The target is a Streptomyces bacteriocin of the lactococcin 972 family. Its site consists mostly of β-strands, with a few loop residues, and the binder is an antibody Fv.

Target sequence: MAKVAVTASVLLAGMAVATPAQAASGVTRGHIGCFNYSYGDGISTTTVYFHNICKHTATINIWWKDGRIDYMRAATVKANGKGHLKHTGSIKSIYG

Starting design: VH: QVQLVESGGGVVKPGGSLRVSCVVSGFTFSAYWMHWVRQAPGKGLEWVSSINQNGSYTNYAESVKGRFTISRDNAKNSLYLQMNSLRAEDTAVYYCARIRLTDNDYYADDPWGQGTLVTVSS VL: QAVVTQPPSVSGAPGQRVIISCTGSGSNIGPYDEVHWYQQLPGTAPKLLIYGNNKRASGVPDRFSGSKSGTSASLAITGLQAEDEADYYCQSVGRNNVIVFGGGTKLTVL

Folding the sequences together gives this model.
């Protein structure tokens, strides 16, 4: 089942809030700042894969929600670097 | 060469205020979260505060909420901690640190400064 | 305040192996939370030793190793040397991005 995507992006104080594009079945893909990212429809855990497409080091910030508990993790990724982060919960927001 | 240099420590009376600073060189300061960690004499490490790369997100240990304010100036490669309503238990060496949040970091190092001593005594 | 538990001290003779434990609740160290380890030599700032549960920081000898299972992590030091005498801290990121250090472990080399 495809996710409904929010199509608007807002840039605030040099940080943009990610707006996922409409996904293929079960996968959400998006772009924020220097990062292309993707994640599946996690129920208990969600893994976000990301790629820094800029020519400089950049940081992706990922926010999971598990009920009332929030988890935020960040990865600082070299130019053209790739990575992934996994955590309990579903994706609340992604900043680039 | 990476350097983090803290300054602004000193002796202050309870209820007083002090601002400590950290000047950074040798890495792209604006790409990283930065942190304050303190260590009371003869005690362990205690996290104080964190700030993300552009200052849009801050977080504080419960023991300092409402009294301390973290900030940064990326143009000056500088991190700050404004400490108000100081108490005897705030006496510590204050370290400026780049602390790893995950293992996807570009560099396999989390540098710390040498610390600056804050003493709160009457 | 959130606390991650380490033994207050451990000791070993030169050439021996020691293990320093780091135990927290799920709110301090959950199944997907990484544990990092710092060495603090007397009179110095902490230095990163192990990151991401089991990866060695730059210049760290392979006699230092880390592991994590569930809400517990361990630092193992083999081939103990006198220079290993230091305080060791584990660190994780808990709920709502609180950074949590263990209470620290003093390693004495006999």
């Amino acid at each position: 089942m495809a996710k409904v995507a929010v199509t608007a992006s807002v840039l605030l104080a040099g940080m943009a809030v990610a707006t996922p594009a409409q996904a293929a079945s079960g996968v959400t893909r998006g772009h924020i700042g220097c990062f292309n990212y993707s994640y599946g429809d996690g129920i208990s855990t969600t893994t976000v894969y990301f790629h820094n497409i800029c020519k400089h080091t950049a940081t992706i910030n990922i926010w999971w929600k598990d009920g009332r508990i929030d988890y935020m993790r960040a990865a600082t990724v070299k130019a053209n670097g790739k990575g992934h982060l996994k955590h309990t919960g579903s994706i609340k927001s992604i900043y680039g | 060469q990476v350097q983090l240099v803290e300054s602004g420590g000193g002796v202050v009376k309870p209820g007083g205020s002090l601002r400590v600073s950290c000047v950074v060189s040798g890495f792209t300061f604006s790409a990283y979260w930065m942190h304050w960690v303190r260590q009371a004499p003869g005690k362990g490490l205690e996290w104080v505060s964190s700030i993300n790369q552009n200052g849009s997100y801050t977080n504080y240990a419960e023991s300092v909420k409402g009294r301390f304010t973290i900030s940064r100036d990326n143009a000056k490669n500088s991190l700050y901690l404004q400490m108000n309503s100081l108490r005897a238990e705030d006496t510590a060496v204050y370290y400026c640190a780049r602390i790893r949040l995950t293992d996807n970091d570009y560099y396999a190092d989390d540098p710390w400064g040498q610390g600056t001593l804050v003493t709160v005594s009457s | 305040q959130a606390v991650v538990t380490q033994p207050p001290s451990v000791s070993g003779a030169p050439g021996q192996r020691v293990i320093i434990s780091c135990t927290g609740s799920g709110s301090n160290i959950g199944p997907y939370d990484e544990v990092h380890w710092y060495q603090q030599l007397p009179g110095t700032a902490p230095k990163l030793l192990i990151y991401g549960n089991n990866k060695r920081a730059s210049g760290v000898p392979d006699r230092f190793s880390g592991s994590k299972s569930g809400t517990s992590a361990s630092l193992a030091i083999t081939g103990l040397q006198a220079e290993d005498e230091a305080d060791y801290y584990c660190q994780s990121v808990g709920r709502n991005n609180v950074i949590v250090f263990g209470g620290g472990t003093k390693l004495t080399v006999l």

All structures and binding effects here are computed predictions, not measurements. H: and L: mark the binder's heavy and light chains, each numbered sequentially, and target residues have no prefix. Each step modifies the reference, meaning the best design so far.

## Step 1: CDR-H2

Problem: What is the expected affinity change for H:Gln53→Arg + H:Asn54→Gly?

Solution: A large predicted decrease. H:Gln53 lies against Thr59 and hydrogen-bonds to its backbone, while H:Asn54 has no stable target contact. The variant cannot be placed reliably, so contacts cannot explain the loss.

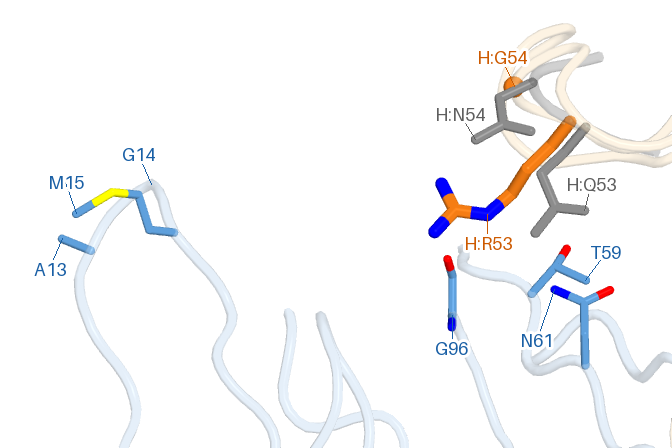
H:Gln53→Arg + H:Asn54→Gly near Met15, Thr59 and Asn61, with old side chains gray, new ones orange and target residues blue. Only one of the repeated predictions is pictured each time, with dashes for its possible hydrogen bonds; some don't hold up in repeat predictions, and the text doesn't count them.

## Step 2: CDR-H3

Problem: Is there any binding benefit from H:Leu101→Gly + H:Asn104→Lys?

Solution: None; it is a predicted liability. H:Lys104 only grazes His84, whose backbone the asparagine hydrogen-bonds. H:Gly101 gives up faint contacts with Arg73 and Ala74, and H:Thr102 loses its bond to Ala74. Glycine may loosen the loop.

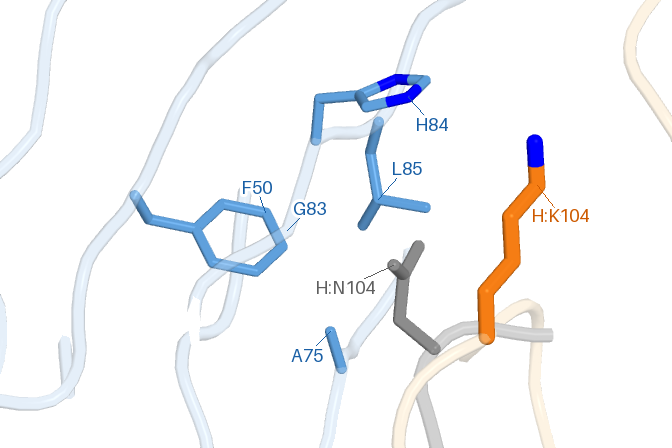
H:Asn104→Lys near Phe50, Ala75 and His84.

## Step 3: CDR-H3 and CDR-L3

Problem: Is H:Asp105→Lys + L:Asn97→Arg worth pursuing for binding?

Solution: No, it is predicted to bind far worse. Neither new residue holds a target contact, so L:Asn97's packing and hydrogen bond with Met72 disappear. CDR-H3 also trades several hydrogen bonds for other contacts. Added positive charge may be unwelcome near Arg73.

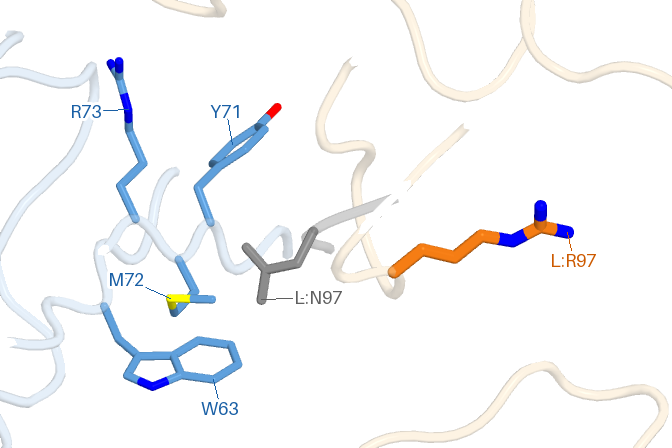
L:Asn97→Arg near Trp63, Met72 and Arg73.

## Step 4: CDR-H2 and CDR-L1

Problem: Would H:Tyr57→Arg + L:Asp33→Asn hurt how this binder sticks?

Solution: Yes, it is predicted to hurt. H:Arg57 keeps the Trp63 contact and adds Tyr95, but neutral L:Asn33 loses the salt bridge to Arg73 and the hydrogen bond to His87. That is the likelier cost, even though L:Glu34 now pairs with Arg73.

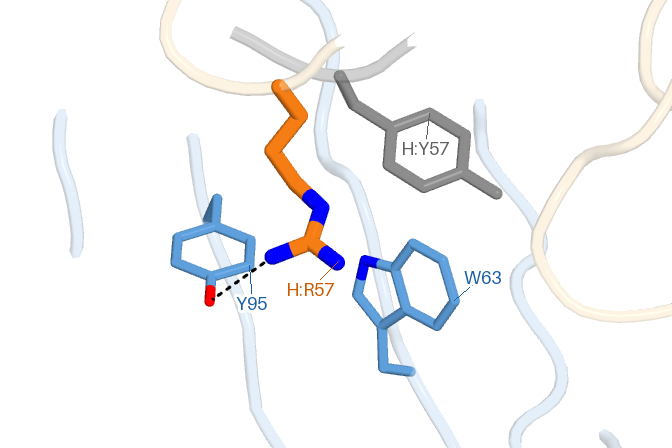
H:Tyr57→Arg beside Trp63 and Tyr95.

## Step 5: CDR-H3

Problem: How is affinity expected to change with H:Asn104→Thr + H:Tyr107→Asp?

Solution: Hardly at all, so the reference stays. H:Thr104 exchanges the His84 hydrogen bond for packing against Ala75, and H:Tyr106 loses its backbone bond with Thr76, perhaps an even trade overall. Neither residue at H:107 steadily engages the target.

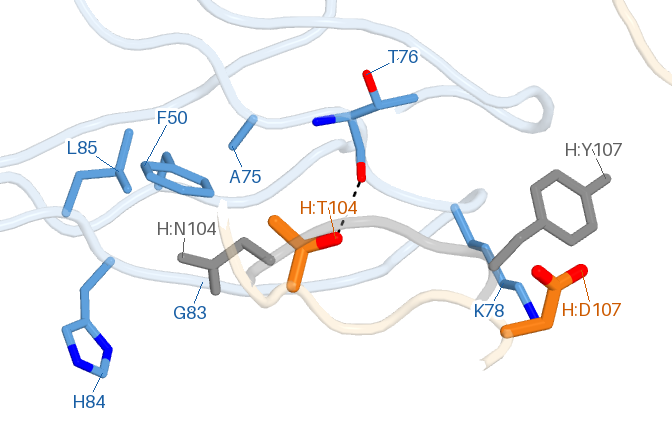
H:Asn104→Thr + H:Tyr107→Asp near Ala75, Thr76 and His84.

## Step 6: CDR-H1 and CDR-L1

Problem: Does H:Trp33→Phe + L:Tyr32→Asp bring any binding benefit?

Solution: None; modelled binding weakens. H:Phe33 still meets Met72 and Ala74 but lacks the indole NH to hydrogen-bond with Asn61. L:Asp32 merely brushes Thr45, Lys86 and His87, where tyrosine packs. Either loss could be responsible.

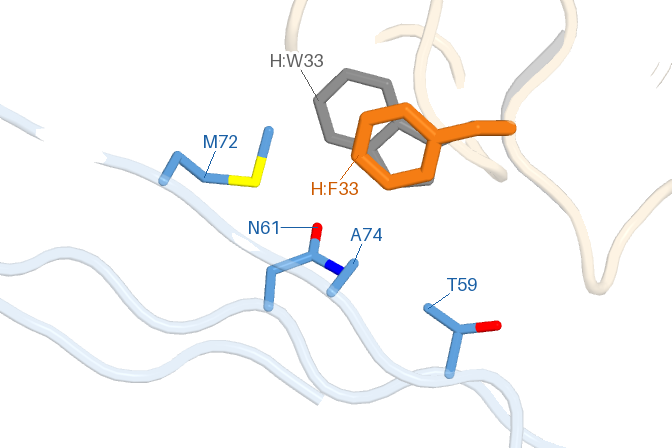
H:Trp33→Phe near Asn61, Met72 and Ala74.

## Step 7: CDR-H3

Problem: Is H:Asn104→Val + H:Asp105→Gln worth pursuing?

Solution: Not for binding, which is predicted to stay about the same. H:Val104 nestles against Phe50, Ala75 and Leu85, and H:Gln105 turns a faint Thr76 contact into packing against Ala75 and Thr76. These gains may only offset the lost hydrogen bonds to the His84 and Thr76 backbones.

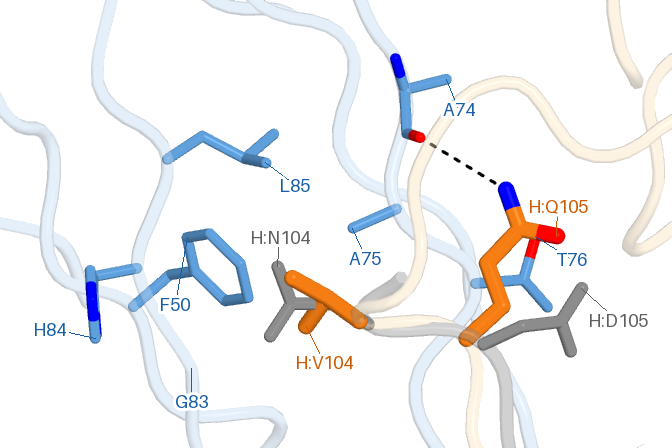
H:Asn104→Val + H:Asp105→Gln near Phe50, Ala75, Thr76 and Leu85.

## Step 8: CDR-H2 and CDR-H3

Problem: Would H:Asn54→Ala + H:Asp105→Ser hurt binding?

Solution: Yes, it is predicted to hurt badly. The original residues scarcely reach the target and the variant has no dependable pose, so contacts offer no explanation. Both variants replacing H:Asn54 behave this way, hinting that it supports its loop's shape.

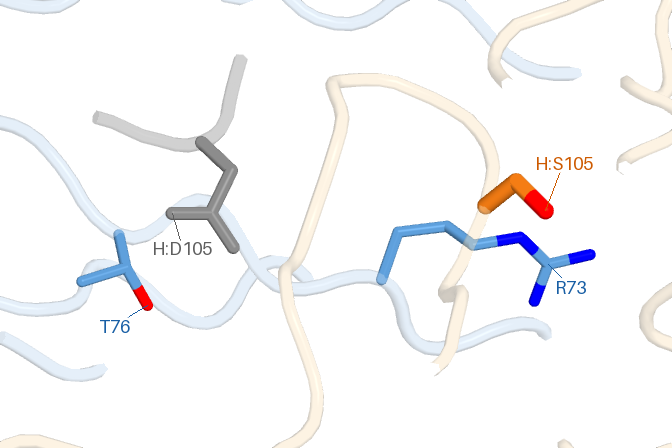
H:Asp105→Ser near Arg73 and Thr76, with the variant laid onto the earlier design's pose.

## Step 9: CDR-H3

Problem: What affinity change is expected for H:Asn104→Phe + H:Tyr107→Asn?

Solution: A predicted increase, making this the new reference. In place of the His84 hydrogen bond, H:Phe104 spreads across Phe50, Ala75, Val77, Lys82 and Gly83. H:107 stays disengaged, and H:Tyr106 again loses its Thr76 bond. The ring probably covers this largely nonpolar patch better than threonine or valine.

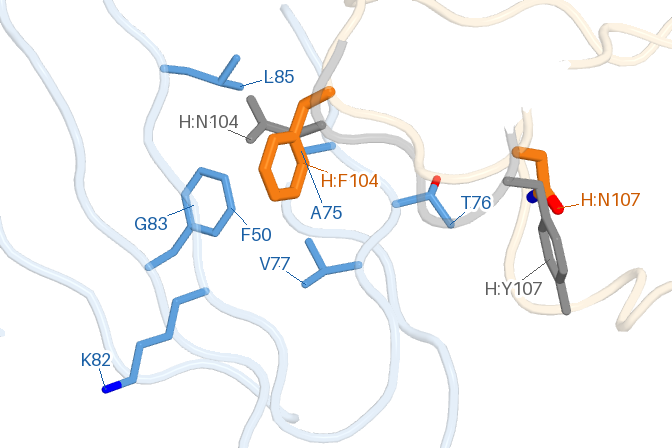
H:Asn104→Phe + H:Tyr107→Asn near Phe50, Ala75, Val77 and Lys82.

## Step 10: CDR-H1 and CDR-L3

Problem: Any binding benefit from H:Ala31→Val + L:Asn97→Phe?

Solution: Yes, a predicted benefit, and both join the reference. H:Val31 keeps alanine's Thr57 contact and backbone bond to Thr59. L:Phe97 rests on Met72 as asparagine does, while H:Thr102 loses its Ala74 bond. The contacts do not explain the gain, though larger nonpolar side chains may bury more surface.

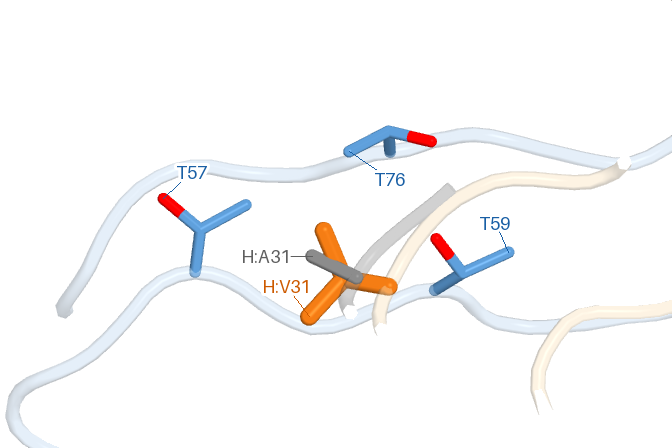
H:Ala31→Val near Thr57, Thr59 and Thr76.

## Step 11: CDR-H3 and CDR-L1

Problem: Is H:Thr102→Ser + L:Tyr32→Asp worth pursuing for binding?

Solution: Yes, it is predicted to bind better and becomes the reference. H:Ser102 keeps Leu85, adds Arg73 and restores the hydrogen bond to Ala74's backbone, which H:Leu101 now also bonds. L:Asp32 keeps His87 and trades Thr45 and Lys86 packing for hydrogen bonds to Thr88. Those bonds are absent in step 6, so aspartate's value may depend on context.

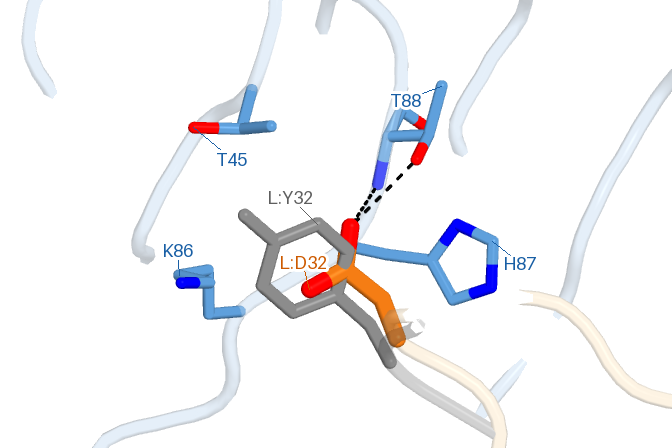
L:Tyr32→Asp near Thr45, Lys86, His87 and Thr88.

## Step 12: CDR-H3 and CDR-L3

Problem: Would H:Phe104→Ser + L:Phe97→Asn hurt the binder's hold?

Solution: Yes, a large loss is predicted. H:Ser104 bonds to His84's backbone but abandons the Phe50 patch, and L:Asn97 keeps Met72 while losing the Trp63 contact that phenylalanine has in the reference. The L:Glu34 salt bridge to Arg73 also goes. Nonpolar coverage seems important, though the two rings' contributions cannot be separated.

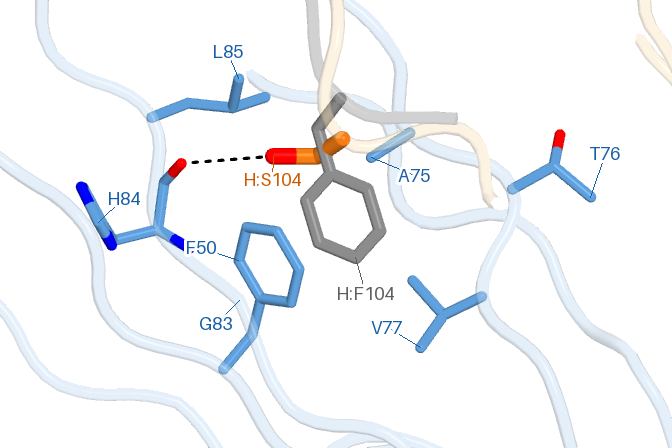
H:Phe104→Ser near Phe50, Ala75, Val77 and His84.

## Step 13: CDR-H1 and CDR-H3

Problem: What is the expected affinity change for H:Trp33→Phe + H:Ser102→Tyr?

Solution: A steep predicted decrease. H:Phe33 touches Asn61 without tryptophan's hydrogen bond, and H:Tyr102 bonds to Arg73 instead of Ala74. The pose shifts, H:Leu101 loses its Ala74 bond, and H:Tyr106 leaves Thr76 and Lys78. Tyrosine may be too bulky to let the loop sit against this strand.

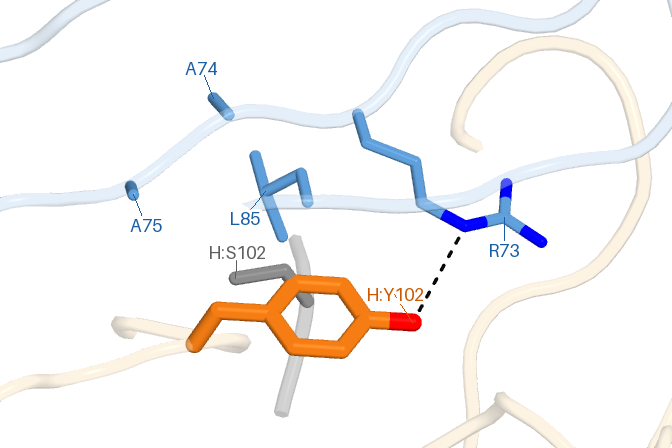
H:Ser102→Tyr near Arg73, Ala74, Ala75 and Leu85.

## Step 14: CDR-H3 and CDR-L1

Problem: Is there any binding benefit from H:Ser102→Tyr + L:Asp32→His?

Solution: None; it is a major predicted liability. H:Tyr102 retains only Leu85, and both Ala74 hydrogen bonds vanish again, consistent with crowding. L:His32 lies against Thr45, Lys86 and His87 but forfeits the Thr88 bonds, while L:Asp33 loses its bond to His87.

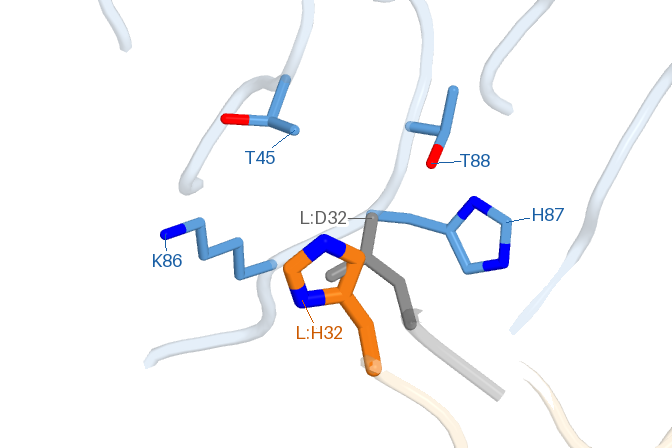
L:Asp32→His near Thr45, Lys86, His87 and Thr88.

## Step 15: CDR-H3 and CDR-L1

Problem: Is H:Asp105→Leu + L:Asp33→Phe worth pursuing for binding?

Solution: No, it is expected to bind worse. H:Leu105 loses only a glancing Thr76 contact. L:Phe33 reaches Tyr71 but gives up the Arg73 salt bridge and His87 hydrogen bond. As in step 4, this position appears to prefer a carboxylate.

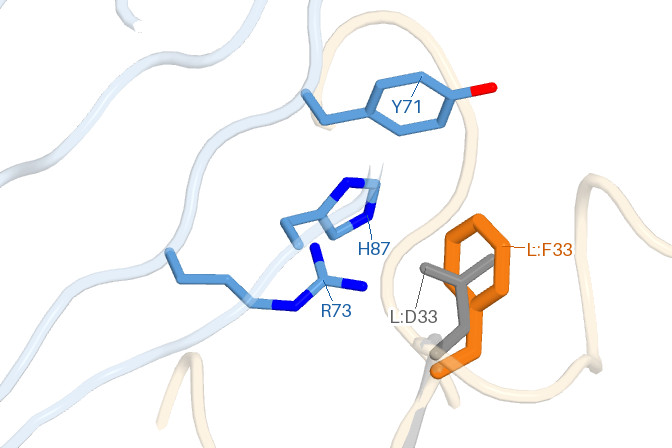
L:Asp33→Phe near Tyr71, Arg73 and His87.

## Step 16: CDR-H2 and CDR-H3

Problem: Would H:Asn52→Phe + H:Leu101→Gly hurt how this binder sticks?

Solution: Yes, predicted binding falls. H:Phe52 swaps a faint Tyr95 contact for packing against Met15 and Asn61. H:Gly101 keeps the backbone bond with Ala74 but loses leucine's packing there, and H:Ser102 and L:Glu34 lose interactions with Arg73. As in step 2, extra loop flexibility may contribute, although CDR-H3 gains backbone bonds here.

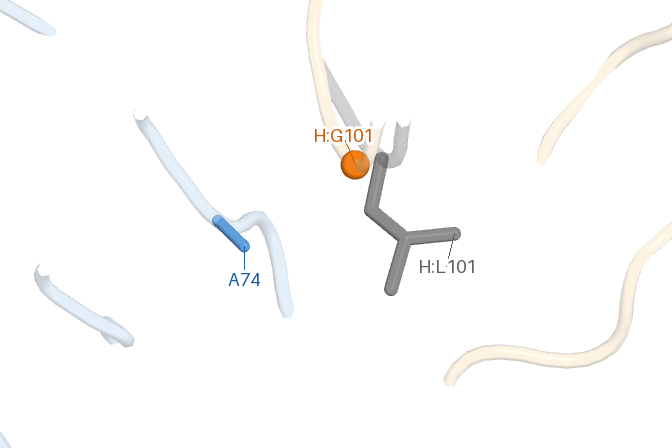
H:Leu101→Gly beside Ala74, with the old binder laid onto the new pose.

## What the target wants

The best design comes from step 11 and is predicted to bind far better than the start. It carries H:Ala31→Val + H:Thr102→Ser + H:Asn104→Phe + H:Tyr107→Asn + L:Tyr32→Asp + L:Asn97→Phe.

Final design: VH: QVQLVESGGGVVKPGGSLRVSCVVSGFTFSVYWMHWVRQAPGKGLEWVSSINQNGSYTNYAESVKGRFTISRDNAKNSLYLQMNSLRAEDTAVYYCARIRLSDFDYNADDPWGQGTLVTVSS VL: QAVVTQPPSVSGAPGQRVIISCTGSGSNIGPDDEVHWYQQLPGTAPKLLIYGNNKRASGVPDRFSGSKSGTSASLAITGLQAEDEADYYCQSVGRNFVIVFGGGTKLTVL

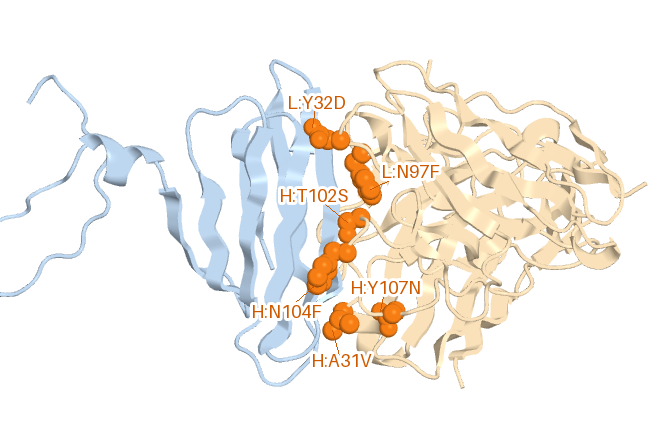
The final complex, with the target pale blue, the binder pale orange and side chains that differ from the start as orange spheres.

Because substitutions come in pairs, single-position preferences are inferences. The predictions favor aromatic rings at H:104, over Phe50, Ala75 and Val77, and at L:97, against Trp63 and Met72. They favor leucine at H:101 and a small hydroxyl side chain at H:102, both bonded to Ala74's backbone. Acidic residues suit L:32 to L:34, facing Thr88, His87 and Arg73, while H:Trp33 bonds to Asn61 and H:Val31 rests on Thr57.

The predictions argue against tyrosine at H:102, glycine at H:101, positive charge at H:104 or L:97, and replacing L:Asp33, H:Trp33 or H:Asn54.